Client: The target is the ribonuclease P protein component from Phascolarctobacterium faecium.

Target sequence: MVYTTGRSVVDSLSVLYVLPLDAEGPKIGFAVGKKIGNAVVRNRVKRMMREVFRHHKSELLTNVQLIWVARKKLAAADLKTYDRVFMRLAKRAALLK

Starting nanobody, numbered sequentially along its chain: QVQLQESGGGSVQPGGSLTLSCAASGYLFDERLMGWFRQAPGKENEGVAAILVGIRFTTYADSVKGRFTISRDNAKDTVYLRMNSLKPEDTAIYYCASIGHDASSSESFKYWGQGTQVTVSS

The predicted pose of the binder on its target:
């Protein structure tokens, strides 16, 4: 798998960027902008994203850096939806072992 | 449509510093990924640093970490690469790039500047 210039995979709930930087991984950043909601909402979204990544980290290719960006509709979603969205985007990006 | 123009390249001695600028024109969405890439003679293009516009998230290639800093000036639609402790291995053409953003499909870096030369030699 070749990520020479980087890319994104997108759906209506979030964006997953695959970074073209060699680094020991997998590493991920969680990006939740002010348009998502107040601080309480944004912290919940980050917590949900962290939990999903923690759960699936061992299934991911190890030489990748990622940014997972929340879109507004993700804010109200339950954990199962976060999980489904992450894994769907990860599959599209060919990030799974 | 986004247009990118790099500036700030030049020649310096090892240990020196340069700051590259990438002026963007056209429309930049918040949360767009922008990056600096470089290509040395006879080598493939490599990513150097990236910043997510609108959110304070930056990341670096291991070879430049601690020496280079990527930053953004939202008021001027400009992304910078501050390069300190430059080494001969940093000699390359440096390109600024921006990823496309399409809600229904995957995209790669679509928008590229023309490049600016950085030469580090004694």
């Amino acid at each position: 798998m070749v990520y020479t210039t980087g890319r994104s995979v997108v759906d209506s709930l979030s964006v997953l960027y695959v970074l073209p930087l060699d680094a020991e991984g997998p590493k991920i950043g969680f990006a939740v902008g002010k348009k998502i909601g107040n601080a309480v909402v944004r912290n919940r979204v980050k917590r949900m994203m962290r939990e999903v990544f923690r759960h699936h980290k061992s299934e991911l290719l190890t030489n990748v850096q990622l940014i997972w960006v929340a879109r507004k509709k993700l804010a109200a979603a339950d954990l199962k939806t976060y999980d489904r969205v992450f894994m769907r985007l990860a599959k599209r990006a060919a990030l799974l072992k | 449509q986004v247009q990118l123009q790099e500036s700030g390249g030049g020649s310096v001695q090892p240990g020196g510093s340069l700051t590259l600028s990438c002026a963007a024109s056209g429309y930049l969405f918040d949360e767009r990924l922008m990056g600096w890439f470089r290509q040395a003679p006879g080598k493939e293009n490599e990513g150097v640093a990236a910043i997510l516009v609108g959110i304070r998230f930056t990341t670096y290639a291991d070879s430049v970490k601690g020496r280079f800093t990527i930053s953004r000036d939202n008021a001027k639609d400009t992304v910078y690469l501050r390069m300190n402790s430059l080494k001969p291995e940093d000699t390359a053409i440096y390109y600024c790039a921006s990823i496309g953003h399409d809600a229904s499909s995957s995209e790669s870096f679509k928008y590229w500047g023309q490049g600016t030369q950085v030469t580090v030699s004694s």

Consultant: Every structure and outcome here is a structural model's prediction, plausible but unverified by measurement.

Client: What happens with L33R, L52Q, F57N and D102G in the binder?

Consultant: The predicted effect is strongly negative, and the variant has no reliable placement. Originally, binder Leu33, Leu52 and Phe57 cover a largely hydrophobic target patch including Tyr17, Leu19 and Ile67, while binder Asp102 only grazes target Val10. Charged and polar replacements probably suit that patch poorly.

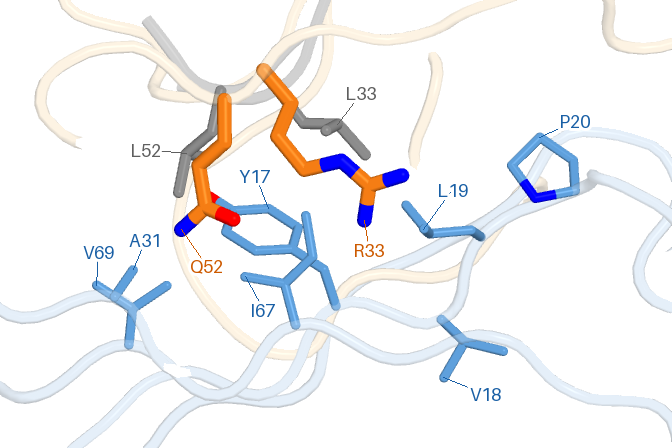
L33R and L52Q overlaid on the earlier pose near target Tyr17, Leu19 and Ile67, with old side chains gray, new ones orange and target residues blue. Throughout, dashed lines are the polar contacts of just the one model drawn; the discussion ignores those that don't recur across predictions.

Client: And S106E with E107G?

Consultant: This pair has a positive predicted effect and becomes the working design. Binder position 106 still rests against target Val9. Gly107 keeps the backbone pairing with target Ser8 and adds further hydrogen bonding to it, while binder His101 and Ser105 gain bonds to target Ser8 and Val10, respectively. Glycine's flexibility may help the CDR3 loop settle along this strand.

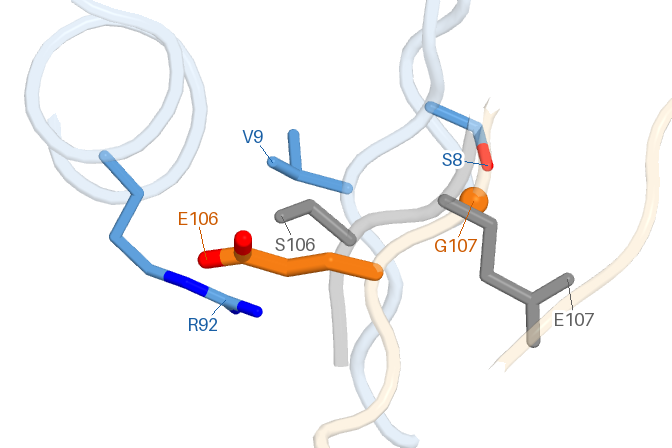
E107G and S106E beside target Ser8, Val9 and Arg92.

Client: How about T59N and F109T?

Consultant: Negative, in the prediction. Binder Asn59 preserves the hydrogen bond to target Gln65 and reaches Leu19 and Leu21, but Thr109 gives up the phenylalanine's contact with target Gly6. Binder Ser105 also loses its backbone bond to target Val10. These losses may outweigh the gains, which include a salt bridge from binder Glu31 to target Arg71.

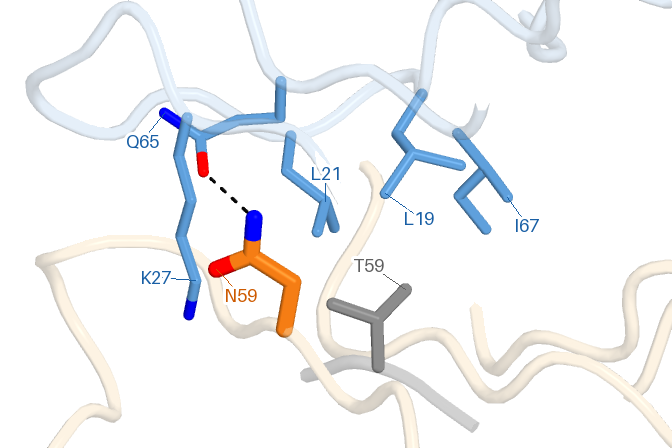
T59N among target Leu19, Leu21 and Gln65.

Client: What do L52E, F57A, S108A and F109I do?

Consultant: Their predicted effect is sharply negative, leaving no dependable complex. In the working design, Leu52 meets target Tyr17 and Val69, Phe57 spans target Gly29 to Ala31 and Ile67, and Ser108 and Phe109 lie by target Gly6. Adding a charge to the hydrophobic patch while removing a ring plausibly undermines the packing.

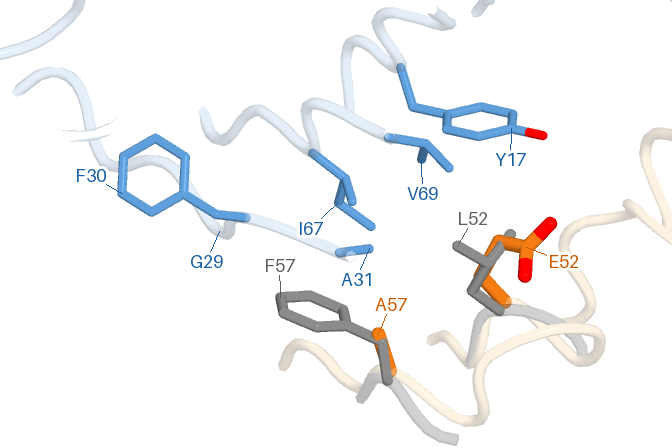
F57A and L52E overlaid on the earlier pose, with target Tyr17, Ala31 and Ile67.

Client: Suppose the replacements are G100D, E106D and S108T.

Consultant: The predicted effect is positive, and all are carried forward. Binder Asp106 retains contact with target Val9, hydrogen-bonds to the Val10 backbone and forms a salt bridge with Arg92. The shorter acid may position its charge better, though it is not tested alone. Binder position 100 still has no stable contact, and 108 still only brushes target Gly6 and Arg7.

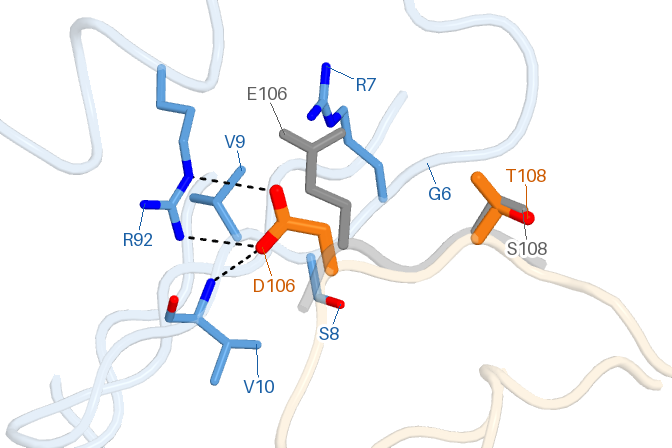
E106D and S108T with target Gly6 through Val10 and Arg92.

Client: What about R32Y, L52F and F109Y?

Consultant: The prediction shows a negative effect, with the binder repositioned. Its residue 52 trades target Tyr17 for Ala31 and Ile67, and residue 32 loses its faint touch on target Tyr17. Binder Tyr109 keeps target Thr5 but exchanges Gly6 and Leu19 for Pro20. The bulkier side chains may not fit the earlier arrangement.

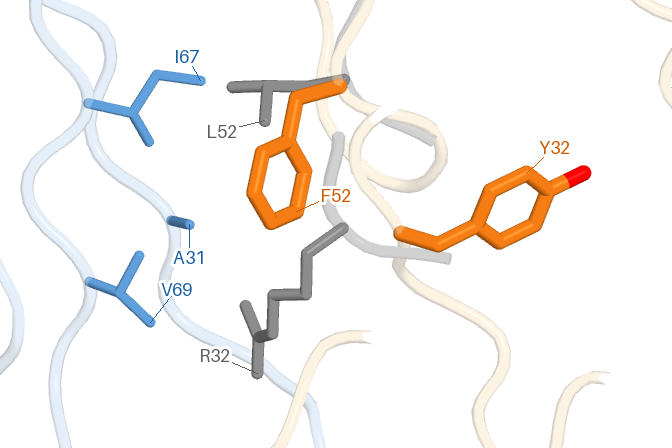
L52F and R32Y near target Ala31, Ile67 and Val69, with the old binder overlaid on the new pose.

Client: And L33M with G107Q?

Consultant: That variant's predicted effect is negative. Binder Met33 stays against target Tyr17 but swaps Leu19 for Ile67. Gln107 maintains the backbone pairing with target Ser8, yet lacks the additional bonding that glycine makes. Either change could be responsible.

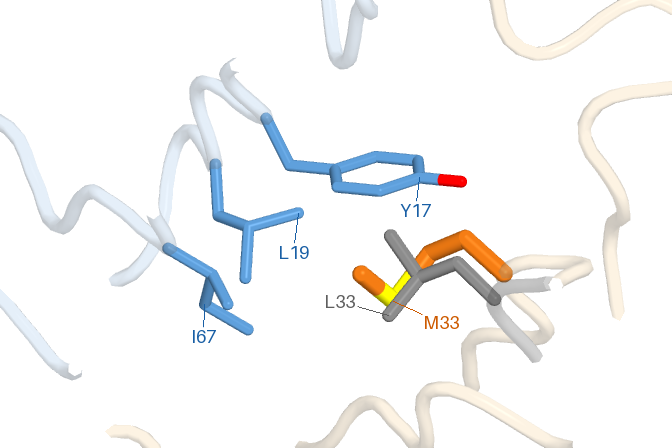
L33M beside target Tyr17, Leu19 and Ile67.

Client: How do R32W, F57L, S105M and G107L fare?

Consultant: A large negative effect is predicted, with no trustworthy pose to inspect. Beforehand, binder Arg32 and Ser105 make only glancing contacts, Phe57 covers target Gly29 to Ala31 and Ile67, and Gly107 bonds to target Ser8. Added bulk along that strand may disturb CDR3, but the blame cannot be assigned to any single replacement.

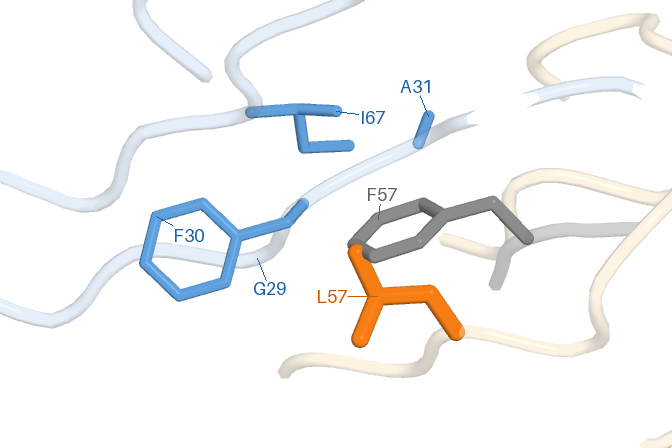
F57L with target Gly29, Phe30, Ala31 and Ile67.

Client: What comes of F57H, T59S, S104T and G107Y?

Consultant: The effect is predicted to be negative. Binder His57 holds target Gly29 and Ile67 but releases Phe30 and Ala31. Ser59 drops the hydrogen bond to target Gln65, and Thr104 loses a marginal touch on target Val10. Binder Tyr107 still pairs with target Ser8 and reaches Tyr17, apparently too little to offset the thinner contact from the CDR2 loop.

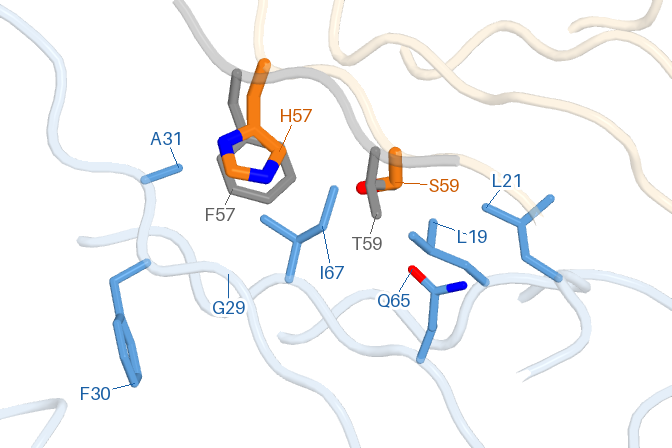
F57H and T59S near target Gly29, Ala31, Gln65 and Ile67.

Client: Take L33V, A50I and I99T.

Consultant: Here the predicted effect is strongly negative. Binder Val33 keeps target Tyr17 but loses Leu19, which binder Ile50 now contacts. Thr99 abandons the isoleucine's packing against target Arg7 and Tyr17. The binder moves, and its Asp106 loses target Val9 and Val10. The shorter side chains at 33 and 99 probably give less support around target Tyr17.

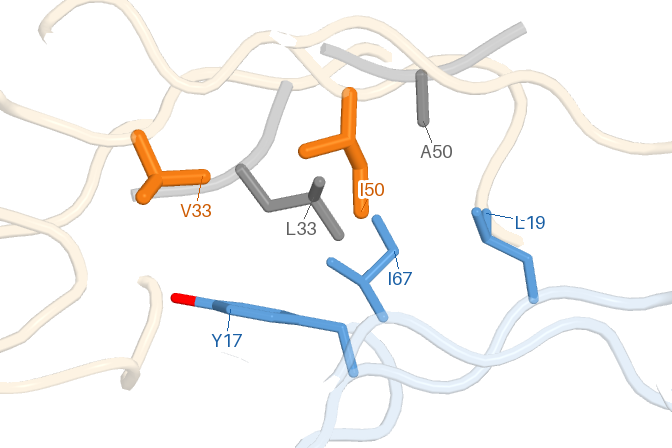
L33V and A50I with target Tyr17, Leu19 and Ile67.

Client: What of L33Y, I99V and S105V?

Consultant: Their predicted effect is heavily negative, and no convincing complex emerges. In the working design, Leu33 and Ile99 both lean on target Tyr17, while Ser105 skims target Ser8 and Val10. Enlarging the leucine while shortening the isoleucine may spoil the fit around that ring.

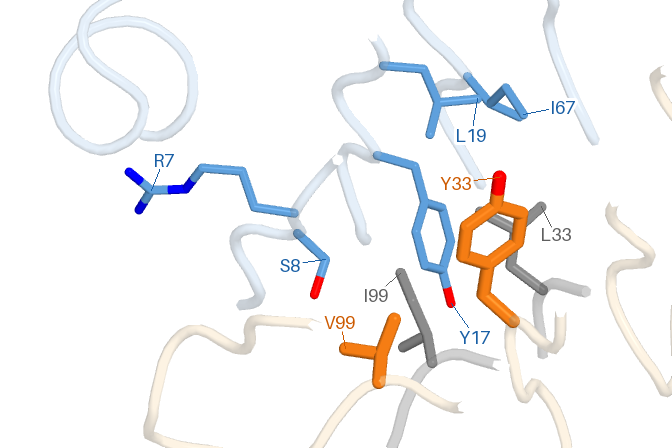
L33Y and I99V near target Arg7, Tyr17 and Leu19.

Client: And R32K, F57I, G107N and F109L?

Consultant: The modelled effect is very negative, which the contacts do not fully explain. Binder Ile57 keeps target Ala31 and Ile67 but loses Gly29 and Phe30, and Lys32 lacks arginine's light touch on target Tyr17. Yet binder Asn107 preserves the bonds to target Ser8, and Leu109, though losing target Leu19, gains a backbone bond to Gly6. Isoleucine's branching near the backbone may be awkward at 57.

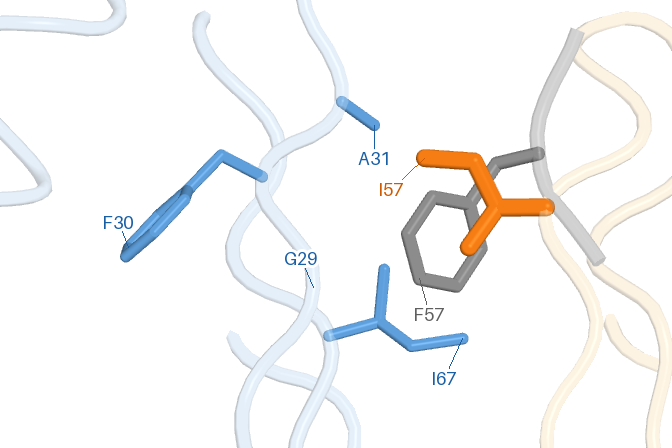
F57I beside target Gly29, Phe30, Ala31 and Ile67.

Client: What happens with L33N, L52V and S104N?

Consultant: A strongly negative effect is predicted, and the binder's position becomes uncertain. Its Leu33 and Leu52 otherwise press against target Tyr17, whereas Ser104 hardly reaches target Val10. Making one leucine polar and shortening the other likely erodes the hydrophobic contact.

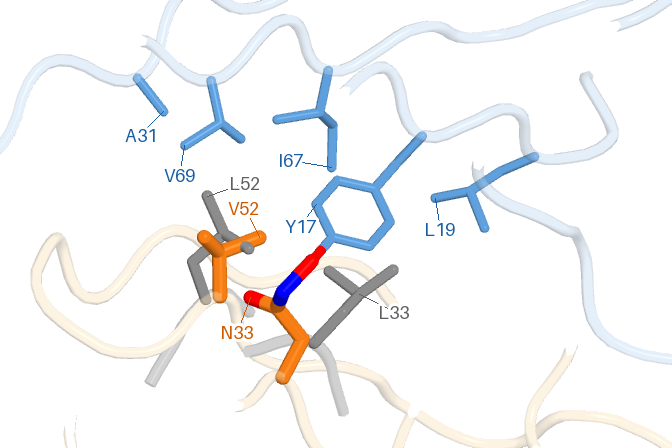
L52V and L33N with target Tyr17, Leu19 and Ile67.

Client: How about L52A, F57H, G107R and F109S?

Consultant: Markedly negative, by prediction, with the binder sitting differently. Its Ala52 loses target Tyr17 and merely grazes Ile67, while His57 loses target Phe30 and Ala31. Binder Arg107 no longer bonds to target Ser8, and Ser109 has none of the phenylalanine's packing. Weakening CDR2 and CDR3 contacts together probably accounts for the movement.

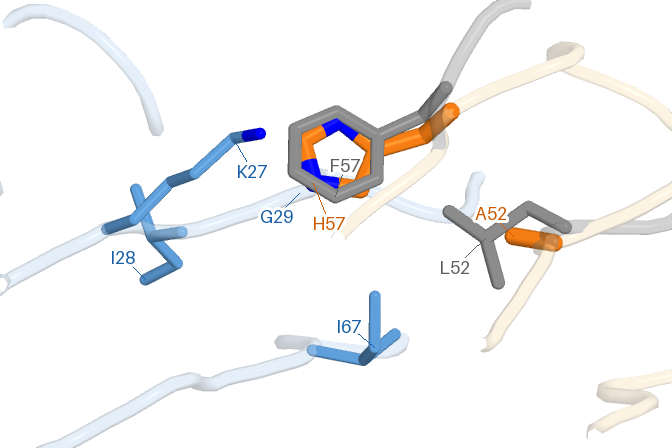
F57H and L52A near target Lys27, Gly29 and Ile67, with the old binder overlaid on the new pose.

Client: What do F57L, T59D, A103G and D106S give?

Consultant: The predicted effect is positive, making this the working design. Binder Asp59 exchanges the hydrogen bond to target Gln65 for a salt bridge with Lys27 and contact with Leu19 and Leu21. Leu57 retains target Gly29, Ala31 and Ile67, so leucine seems acceptable here despite its presence in an earlier negative variant.

Binder Gly103 loses a backbone bond to target Arg71, and Ser106 gives up the bonds to target Val10 and Arg92. However, binder Ser105 regains its backbone pairing with target Val10. That and the charge pairing at 59 may outweigh the losses, though neither is isolated.

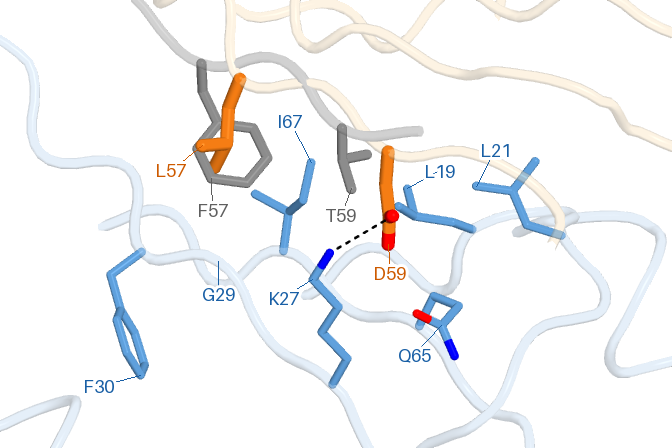
F57L and T59D among target Leu19, Leu21, Lys27, Gly29 and Ile67.

Client: And L33Y, D59Y and S106Y?

Consultant: They have a large negative predicted effect. Binder Tyr33 leaves target Tyr17 and Leu19 for Ile67. Tyr59 bonds to the target backbone at Gly29 and Leu66 but forfeits the Lys27 salt bridge, and Tyr106 spreads over target Val10, Val15 and Tyr17. The binder is displaced, and its Glu31 and Leu52 lose target Tyr17. The rings seem to win new contacts at the expense of established ones.

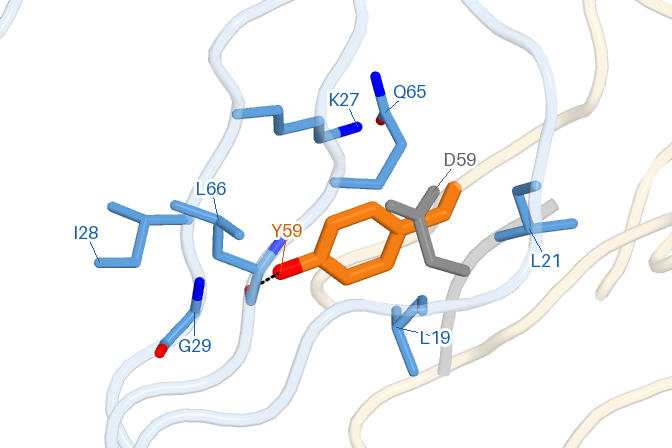
D59Y with target Lys27, Gly29, Gln65 and Leu66.

Client: Which design comes out best overall?

Consultant: The working design, carrying F57L, T59D, G100D, A103G, E107G and S108T, with position 106 back to serine. Relative to the start, the predicted effect is strongly positive, and the interface is modelled with confidence.

Final sequence: QVQLQESGGGSVQPGGSLTLSCAASGYLFDERLMGWFRQAPGKENEGVAAILVGIRLTDYADSVKGRFTISRDNAKDTVYLRMNSLKPEDTAIYYCASIDHDGSSSGTFKYWGQGTQVTVSS

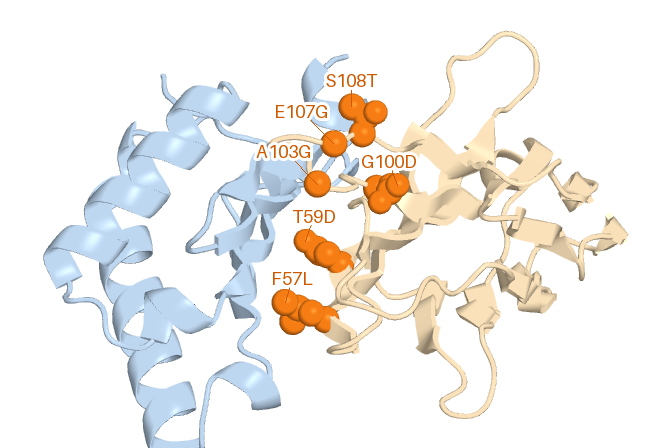
The whole final complex, with the target pale blue, the binder pale orange and side chains that differ from the start as orange spheres.

Client: So what does this target want from a binder?

Consultant: The predictions favor medium-sized hydrophobic side chains around target Tyr17, Leu19 and Ile67: leucine at binder positions 33 and 52, isoleucine at 99, and leucine or phenylalanine at 57. Beside that patch, they favor binder Asp59 opposite target Lys27, and Phe109 against target Gly6 and Pro20. They also favor a CDR3 that follows the target strand from Ser8 to Val10, with glycine at 107, serine at 105 and histidine at 101 supplying hydrogen bonds.

The predictions argue against polar, smaller or aromatic replacements at binder positions 33 and 52, a shorter side chain at 99, larger residues at 107 and replacing Phe109. Because the replacements always come in groups, each of these preferences remains an inference.